The starting design is an antibody Fv directed at a DUF6508 domain-containing protein from Pseudomonas akapageensis.

Target: MEKLPPLSDQALGYVLQFAPSAALLKQLGEDSPQWEEAMMVFQRVLYATRFMAPFDWMKAFSGSKRAEMEDASLLDTADIEQVRRLLIAHVRADRFCPGHLSSIIRDGYLDRALDRLRVLSVAP

Starting design: VH: QVQLQQSGAELARPGASVKLSCKATGYTFTSYSYQWVKQRPGQGMEWIGAISPFLGRTRYTQKFKGKATLTADKSSSTAFMQLRSLASEDSAVYYCARLTPAYDEAGFQYWGQGTTLTVSS VL: QAVVTQESALTTSPGETVTLTCRSSTGAIAAQSYLNWVQEKPDHLFTGLIGGITNRLPGVPARFSGSLIGDKAALTITGAQTEDEAIYFCALIPRSVQVFGGGTKLTVL

Structure prediction before any mutation:
């Protein structure tokens, strides 16, 4: 699998800063204008920092690999590139079926992925 | 070759239900999202909703919630749309379209030939 | 409700450059917008041309290009051909659902 273009520590810092949480979704409600704005800002940050990169996410997660796309337990041992590939896949899946990204946020998947990135990138 | 083959014309009475089909050939059915569009003479085109067999998810425009139900059958490589409580305004040509998997530029590359629905008393 | 507005009809000649436009009632069309251009030829033959404002879909001739011009999206046909006579729709997602424009009938004389 091809390596993703490098991502700076500053870019990752912005991604971690603006990522919405399951708690925020619960507080605001999925249909609120404030949630819509939070999601728009997050996605804009992902593109502006170049966290989003060329990657054939459907091929990478096809067949038996499809279940791994949503298996949060795999995040516990993932490296930065694996977490990044998973997040890119979920962001692009939202274009396929609007609402997908909010669903995985509601399930706590994004929170767990971001916690893993914090461990990998910065000592607590 | 990529093809979306839609079911044949339907004639229905008010209050009935109809189930339209869109059979995919020439590619892996579950790798794409299937979009449904309504076209009435003089009314342009309306997006009804989408189903992704890959994601196992559906989405509807508010106008069509309760009117349309989108399903997919992986074994027959077929997407379906059921329209319920038919009325004269449901008379239209209905298209299915496949969303092209692009990184950030998904588009409606391939379309079915359309299914004409006529609702008359 | 969002309204997507297109020219109702345009006329061009073979070899000419013609530009079709698409405007959203919700405001200027942004560079990251999910905007598509779709061609309808006679007998309800639909084909996608452009995705994501600028990206030509696989198999689409090079004479078709998408861009932003001011607050509008544009489809440009550079060197129009007689087979380009068709209706052209733009479609975009202003508020989490797809909205189609009314379509532009292009005549190539």

Numbering runs sequentially along each chain, without an antibody numbering scheme. All structures here are predicted, and each effect comes from comparing computed interfaces, with nothing measured.

The heavy chain makes most of the contacts. Its Ser33 and Leu99 meet target Phe96, its CDR-H2 reaches from target Trp57 and Arg66 across to His100, and its Tyr103 and Asp104 lie by target Arg92. Light-chain Tyr34 rests on target Arg95.

## Step 1: heavy-chain R57Y and T58R

In CDR-H2, Arg57 packs against and hydrogen-bonds to target His100, while Thr58 grazes target Cys97. Replacing both is expected to hurt badly. The variant cannot be placed reliably, so contacts offer no explanation, though tyrosine may lack arginine's flexible reach.

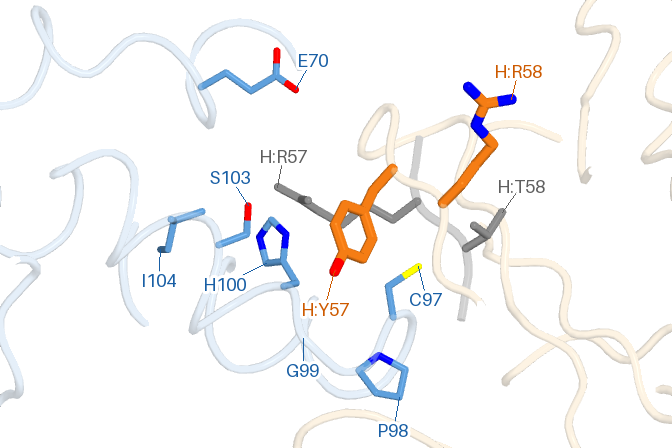
Heavy-chain R57Y and T58R near target Cys97, Pro98 and His100, with old side chains gray, new ones orange and target residues blue. In every panel, a dashed line is a polar contact in that particular model; the text goes by what most predictions agree on, which may be fewer bonds.

## Step 2: heavy-chain E105D, light-chain A30G

Glu105 in CDR-H3 only brushes target Arg95, and Ala30 in CDR-L1 has no lasting contact. Shortening both is expected to make little difference. Neither new residue holds the target, although heavy-chain Asp104 gains a salt bridge to Arg95. The starting design remains the working design.

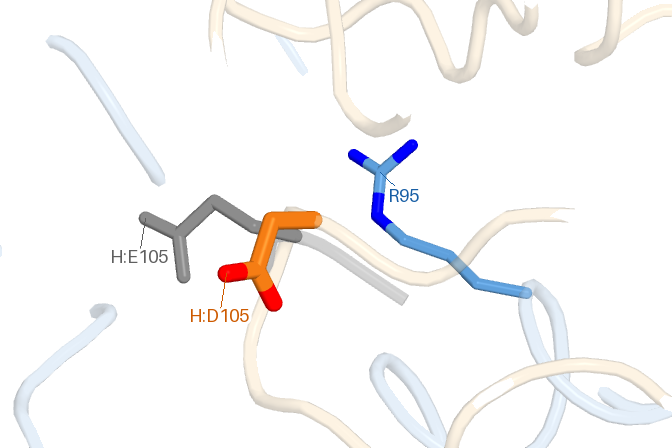
Heavy-chain E105D beside target Arg95.

## Step 3: heavy-chain S33G and P101A

Ser33 in CDR-H1 packs on target Phe96 and hydrogen-bonds to its backbone. Pro101 in CDR-H3 lightly touches target Met58 and Phe96. Together the mutations are expected to hurt severely, and no dependable pose emerges. Losing the serine hydroxyl or the proline's rigidity could be responsible.

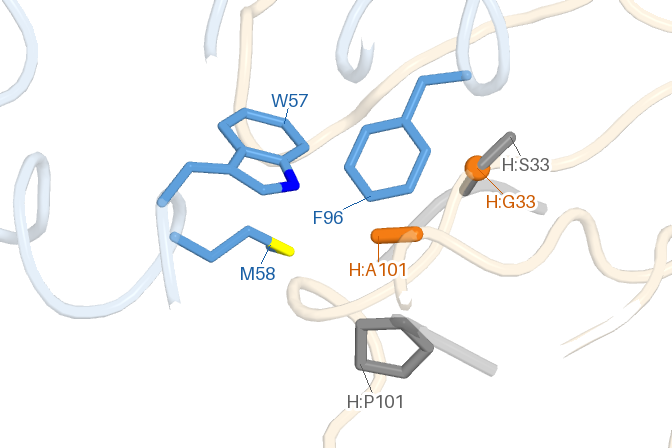
Heavy-chain S33G and P101A with target Trp57, Met58 and Phe96.

## Step 4: heavy-chain S31H and F54I

Ser31 in CDR-H1 skims target Met58 and Phe96. Phe54 in CDR-H2 lies against target Trp57, Met58, Phe61 and Arg66, and its backbone hydrogen-bonds to that arginine. This pair is expected to hurt greatly, leaving the pose uncertain. Branched isoleucine may fit this largely hydrophobic patch less well than a flat ring, but the histidine could also be at fault.

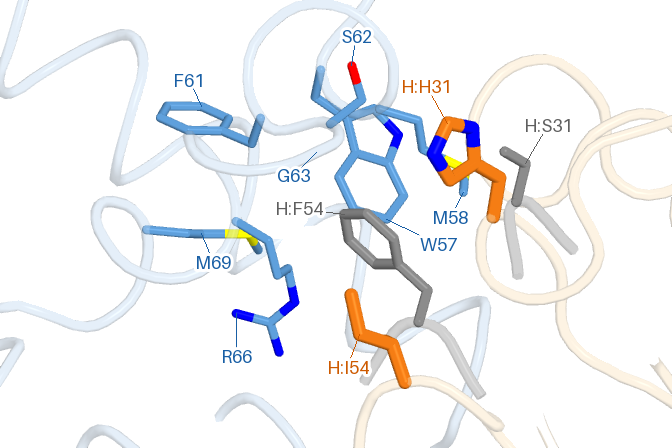
Heavy-chain S31H and F54I, laid onto the earlier pose, near target Trp57, Met58, Phe61 and Arg66.

## Step 5: light-chain S33H

Ser33 in CDR-L1 makes no steady contact with the target. Histidine here is expected to help a great deal, and the variant becomes the working design.

His33 makes no steady contact either, but others appear. Light-chain Ala31 packs on target Tyr47, heavy-chain Leu99 packs on target Arg95, and heavy-chain Arg59 hydrogen-bonds to the backbone of target Pro98. The benefit seems indirect, perhaps through the way the loop settles.

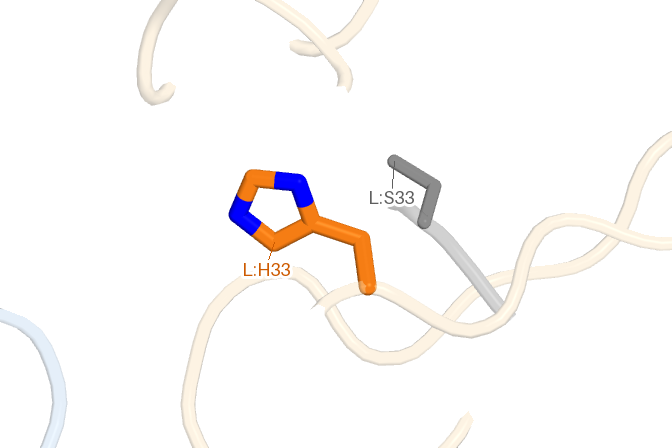
Light-chain S33H, with no target residue close enough to draw.

## Step 6: heavy-chain F54L, light-chain S96D

Phe54 now packs on target Trp57, Met58 and Arg66, while Ser96 in CDR-L3 hydrogen-bonds to target Glu36. The substitutions are expected to hurt badly.

Leu54 keeps only the packing on Arg66, and Asp96 brings a negative charge close to Glu36. Heavy-chain Arg57 also loses its hold on target Cys97 and Ser103. Both reduced packing and charge repulsion are plausible causes.

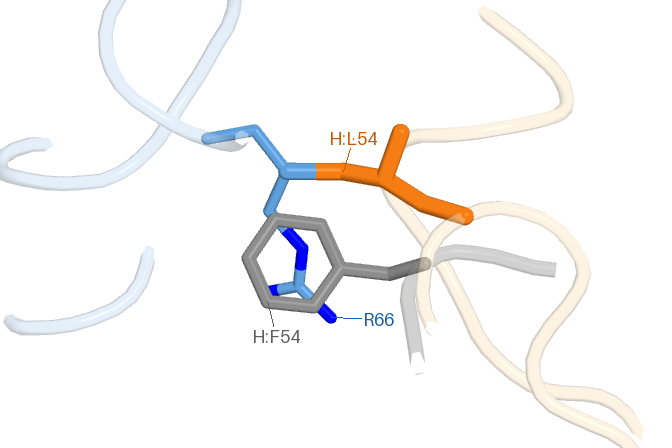
Heavy-chain F54L by target Arg66, with the old binder laid onto the new pose.

## Step 7: heavy-chain Y103N, light-chain A31E

Tyr103 in CDR-H3 packs on target Phe55 and Asp56, and its backbone hydrogen-bonds to target Arg92. Ala31 in CDR-L1 rests on target Tyr47. The combination is expected to help, so both mutations join His33 in the working design.

Asn103 has no steady contact, whereas Glu31 keeps the Tyr47 packing and adds a salt bridge to target Arg50. That charge pairing is an attractive explanation, but neither mutation is tested alone.

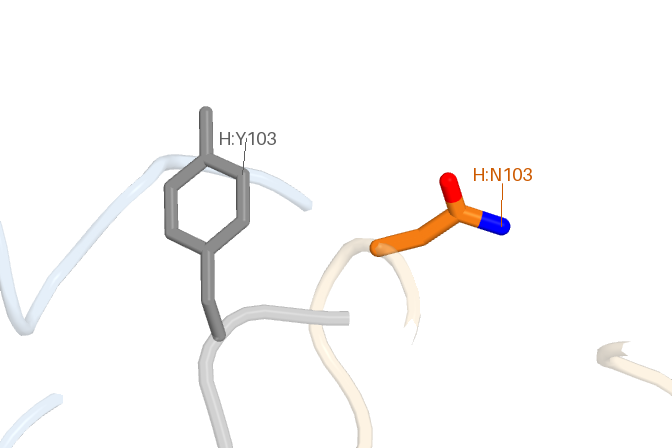
Heavy-chain Y103N, with the old binder laid onto the new pose and no target residue near enough to draw.

## Step 8: heavy-chain L55Y and D104I

Leu55 in CDR-H2 packs on target Ala93 and His100. Asp104 in CDR-H3 packs on target Pro54 and hydrogen-bonds to the backbone of target Phe55, while its own backbone bonds to target Arg92. A large loss is predicted: these mutations are expected to hurt.

The pose shifts. Tyr55 packs on target Cys97, His100 and Ser103 and hydrogen-bonds to His100, but Ile104 merely grazes target Met58. Heavy-chain Gln35 loses its bond to the backbone of target Phe96. Removing a polar anchor, adding bulk, or both may displace the binder.

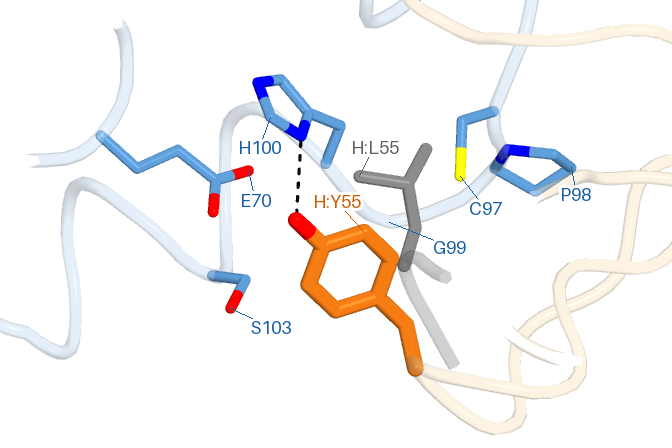
Heavy-chain L55Y near target Cys97, His100 and Ser103, with the old binder laid onto the new pose.

## Step 9: heavy-chain E105D

In the working design, Glu105 forms a salt bridge with target Arg95. Aspartate is expected to leave binding about the same, and is not kept. The shorter acid hardly reaches Arg95, while heavy-chain Pro101 gains packing on target Phe96 and heavy-chain Leu55 bonds through its backbone to target Arg66. The salt bridge may matter little, or these gains may offset its loss.

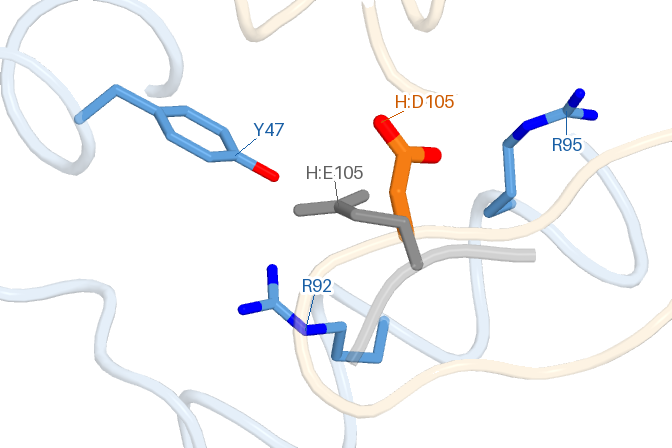
Heavy-chain E105D with target Tyr47, Arg92 and Arg95.

## Step 10: heavy-chain P101M

Pro101 in CDR-H3 makes only glancing contact with target Met58. Methionine is expected to hurt. It just brushes target Phe96, and heavy-chain Asn103 gains packing on target Pro54. These contacts do not explain the loss, so proline may matter for shaping the loop.

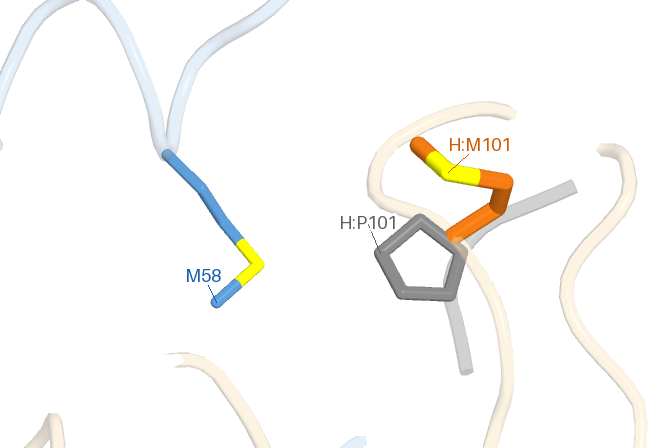
Heavy-chain P101M near target Met58.

## Step 11: heavy-chain E105D and A106S

Glu105 pairs with target Arg95, and neighboring Ala106 lightly touches target Arg95 and Phe96. No real change is expected from mutating both, and the working design stands. Asp105 loses contact, but the Ser106 backbone hydrogen-bonds to Arg95 and heavy-chain Asp104 engages target Tyr47. This stretch appears able to trade one polar contact for another.

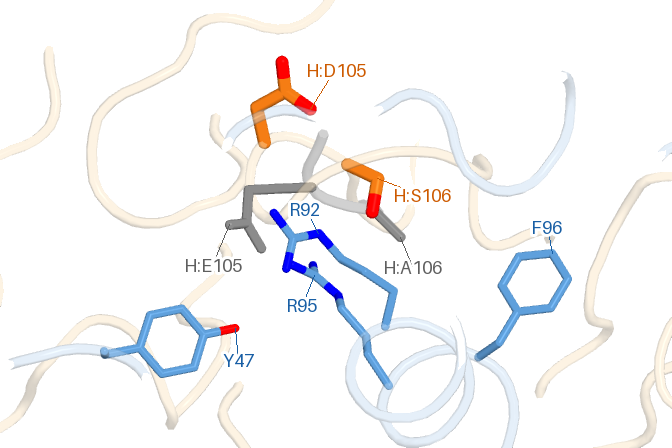
Heavy-chain E105D and A106S with target Tyr47, Arg92, Arg95 and Phe96.

## Step 12: heavy-chain S33R and L99G

Ser33 in CDR-H1 and Leu99 in CDR-H3 both pack on target Phe96, and the serine also bonds to its backbone. Changing them is expected to hurt severely. No reliable pose results. Arginine may crowd the site, while glycine removes a hydrophobic surface.

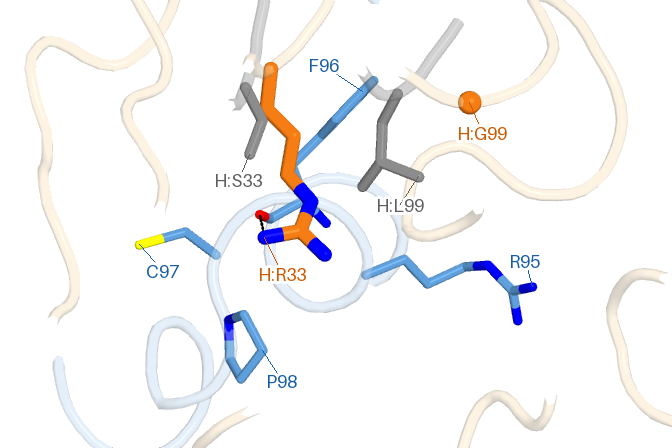
Heavy-chain S33R and L99G around target Arg95, Phe96, Cys97 and Pro98.

## Step 13: heavy-chain L99G

Here Leu99, which packs on target Phe96, changes alone. This too is expected to hurt badly.

Gly99 has no steady contact and the pose moves. Heavy-chain Ser33 and Gln35 lose their bonds to the Phe96 backbone, and heavy-chain Trp47 leaves target Pro98. Leucine probably seats Phe96 where those bonds can form. Its removal could account for the previous step without any effect from Arg33.

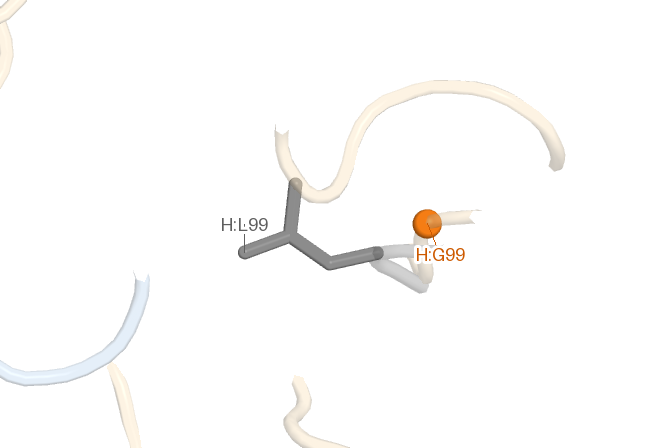
Heavy-chain L99G, with the old binder laid onto the new pose and no target residue within drawing range.

## Step 14: heavy-chain Q35G, light-chain Y34G

Gln35 in CDR-H1 hydrogen-bonds to the backbone of target Phe96, and Tyr34 in CDR-L1 packs on target Arg95. Glycine at both sites is expected to hurt greatly. Gly35 loses contact and Gly34 scarcely touches Arg95. New contacts elsewhere apparently cannot replace the amide and ring, whose separate contributions remain unknown.

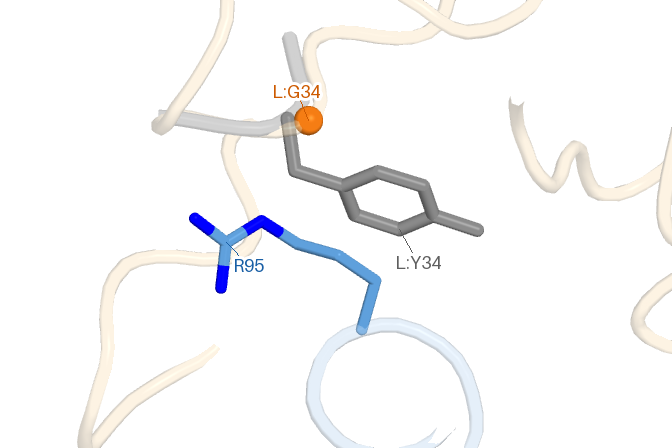
Light-chain Y34G beside target Arg95.

## Step 15: light-chain Q32T and Y34W

In CDR-L1, Gln32 lies against target Gln43, Arg44 and Tyr47, and Tyr34 against target Arg95. Threonine and tryptophan are expected to hurt. Both keep the same packing partners, yet light-chain Glu31 loses its salt bridge to target Arg50. The altered shapes may nudge the loop out of position.

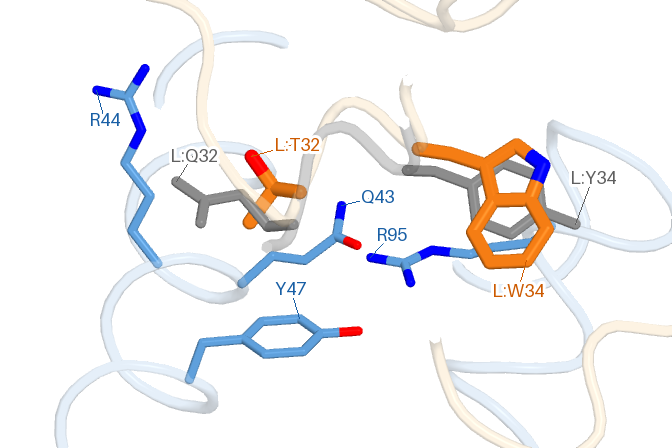
Light-chain Q32T and Y34W with target Gln43, Arg44, Tyr47 and Arg95.

## What the predictions favor

The best design comes from step 7 and carries light-chain S33H and A31E with heavy-chain Y103N. Its interface is confidently modelled, and it is predicted to bind far better than the start.

Final design: VH: QVQLQQSGAELARPGASVKLSCKATGYTFTSYSYQWVKQRPGQGMEWIGAISPFLGRTRYTQKFKGKATLTADKSSSTAFMQLRSLASEDSAVYYCARLTPANDEAGFQYWGQGTTLTVSS VL: QAVVTQESALTTSPGETVTLTCRSSTGAIAEQHYLNWVQEKPDHLFTGLIGGITNRLPGVPARFSGSLIGDKAALTITGAQTEDEAIYFCALIPRSVQVFGGGTKLTVL

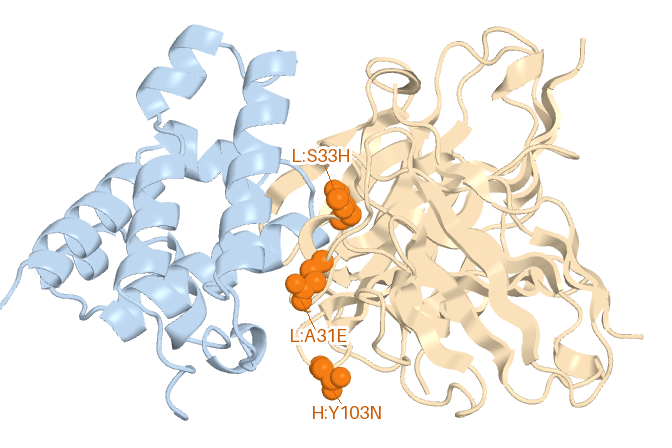
The whole final complex, with the target pale blue, the binder pale orange and the changed side chains as orange spheres.

The predictions favor a close fit around target Phe96, with hydrophobic heavy-chain Leu99 against it and polar heavy-chain Ser33 and Gln35 bonding to its backbone. They also support keeping the heavy chain's aromatic Phe54 by target Trp57 and Arg66, Arg57 by target His100, and polar Asp104 by target Phe55 and Arg92. Of these positions, only Leu99 is tested alone.

On the light chain, they favor histidine at 33, an acid at 31 facing target Arg50, Gln32 by target Tyr47, Tyr34 on target Arg95, and a neutral hydrogen-bonding residue at 96. Heavy-chain position 105 accepts either acid, and 103 need not be aromatic when light-chain Glu31 is present. The models argue against stripping the side chains around target Arg95 and Phe96, replacing heavy-chain Pro101, or placing a negative charge beside target Glu36.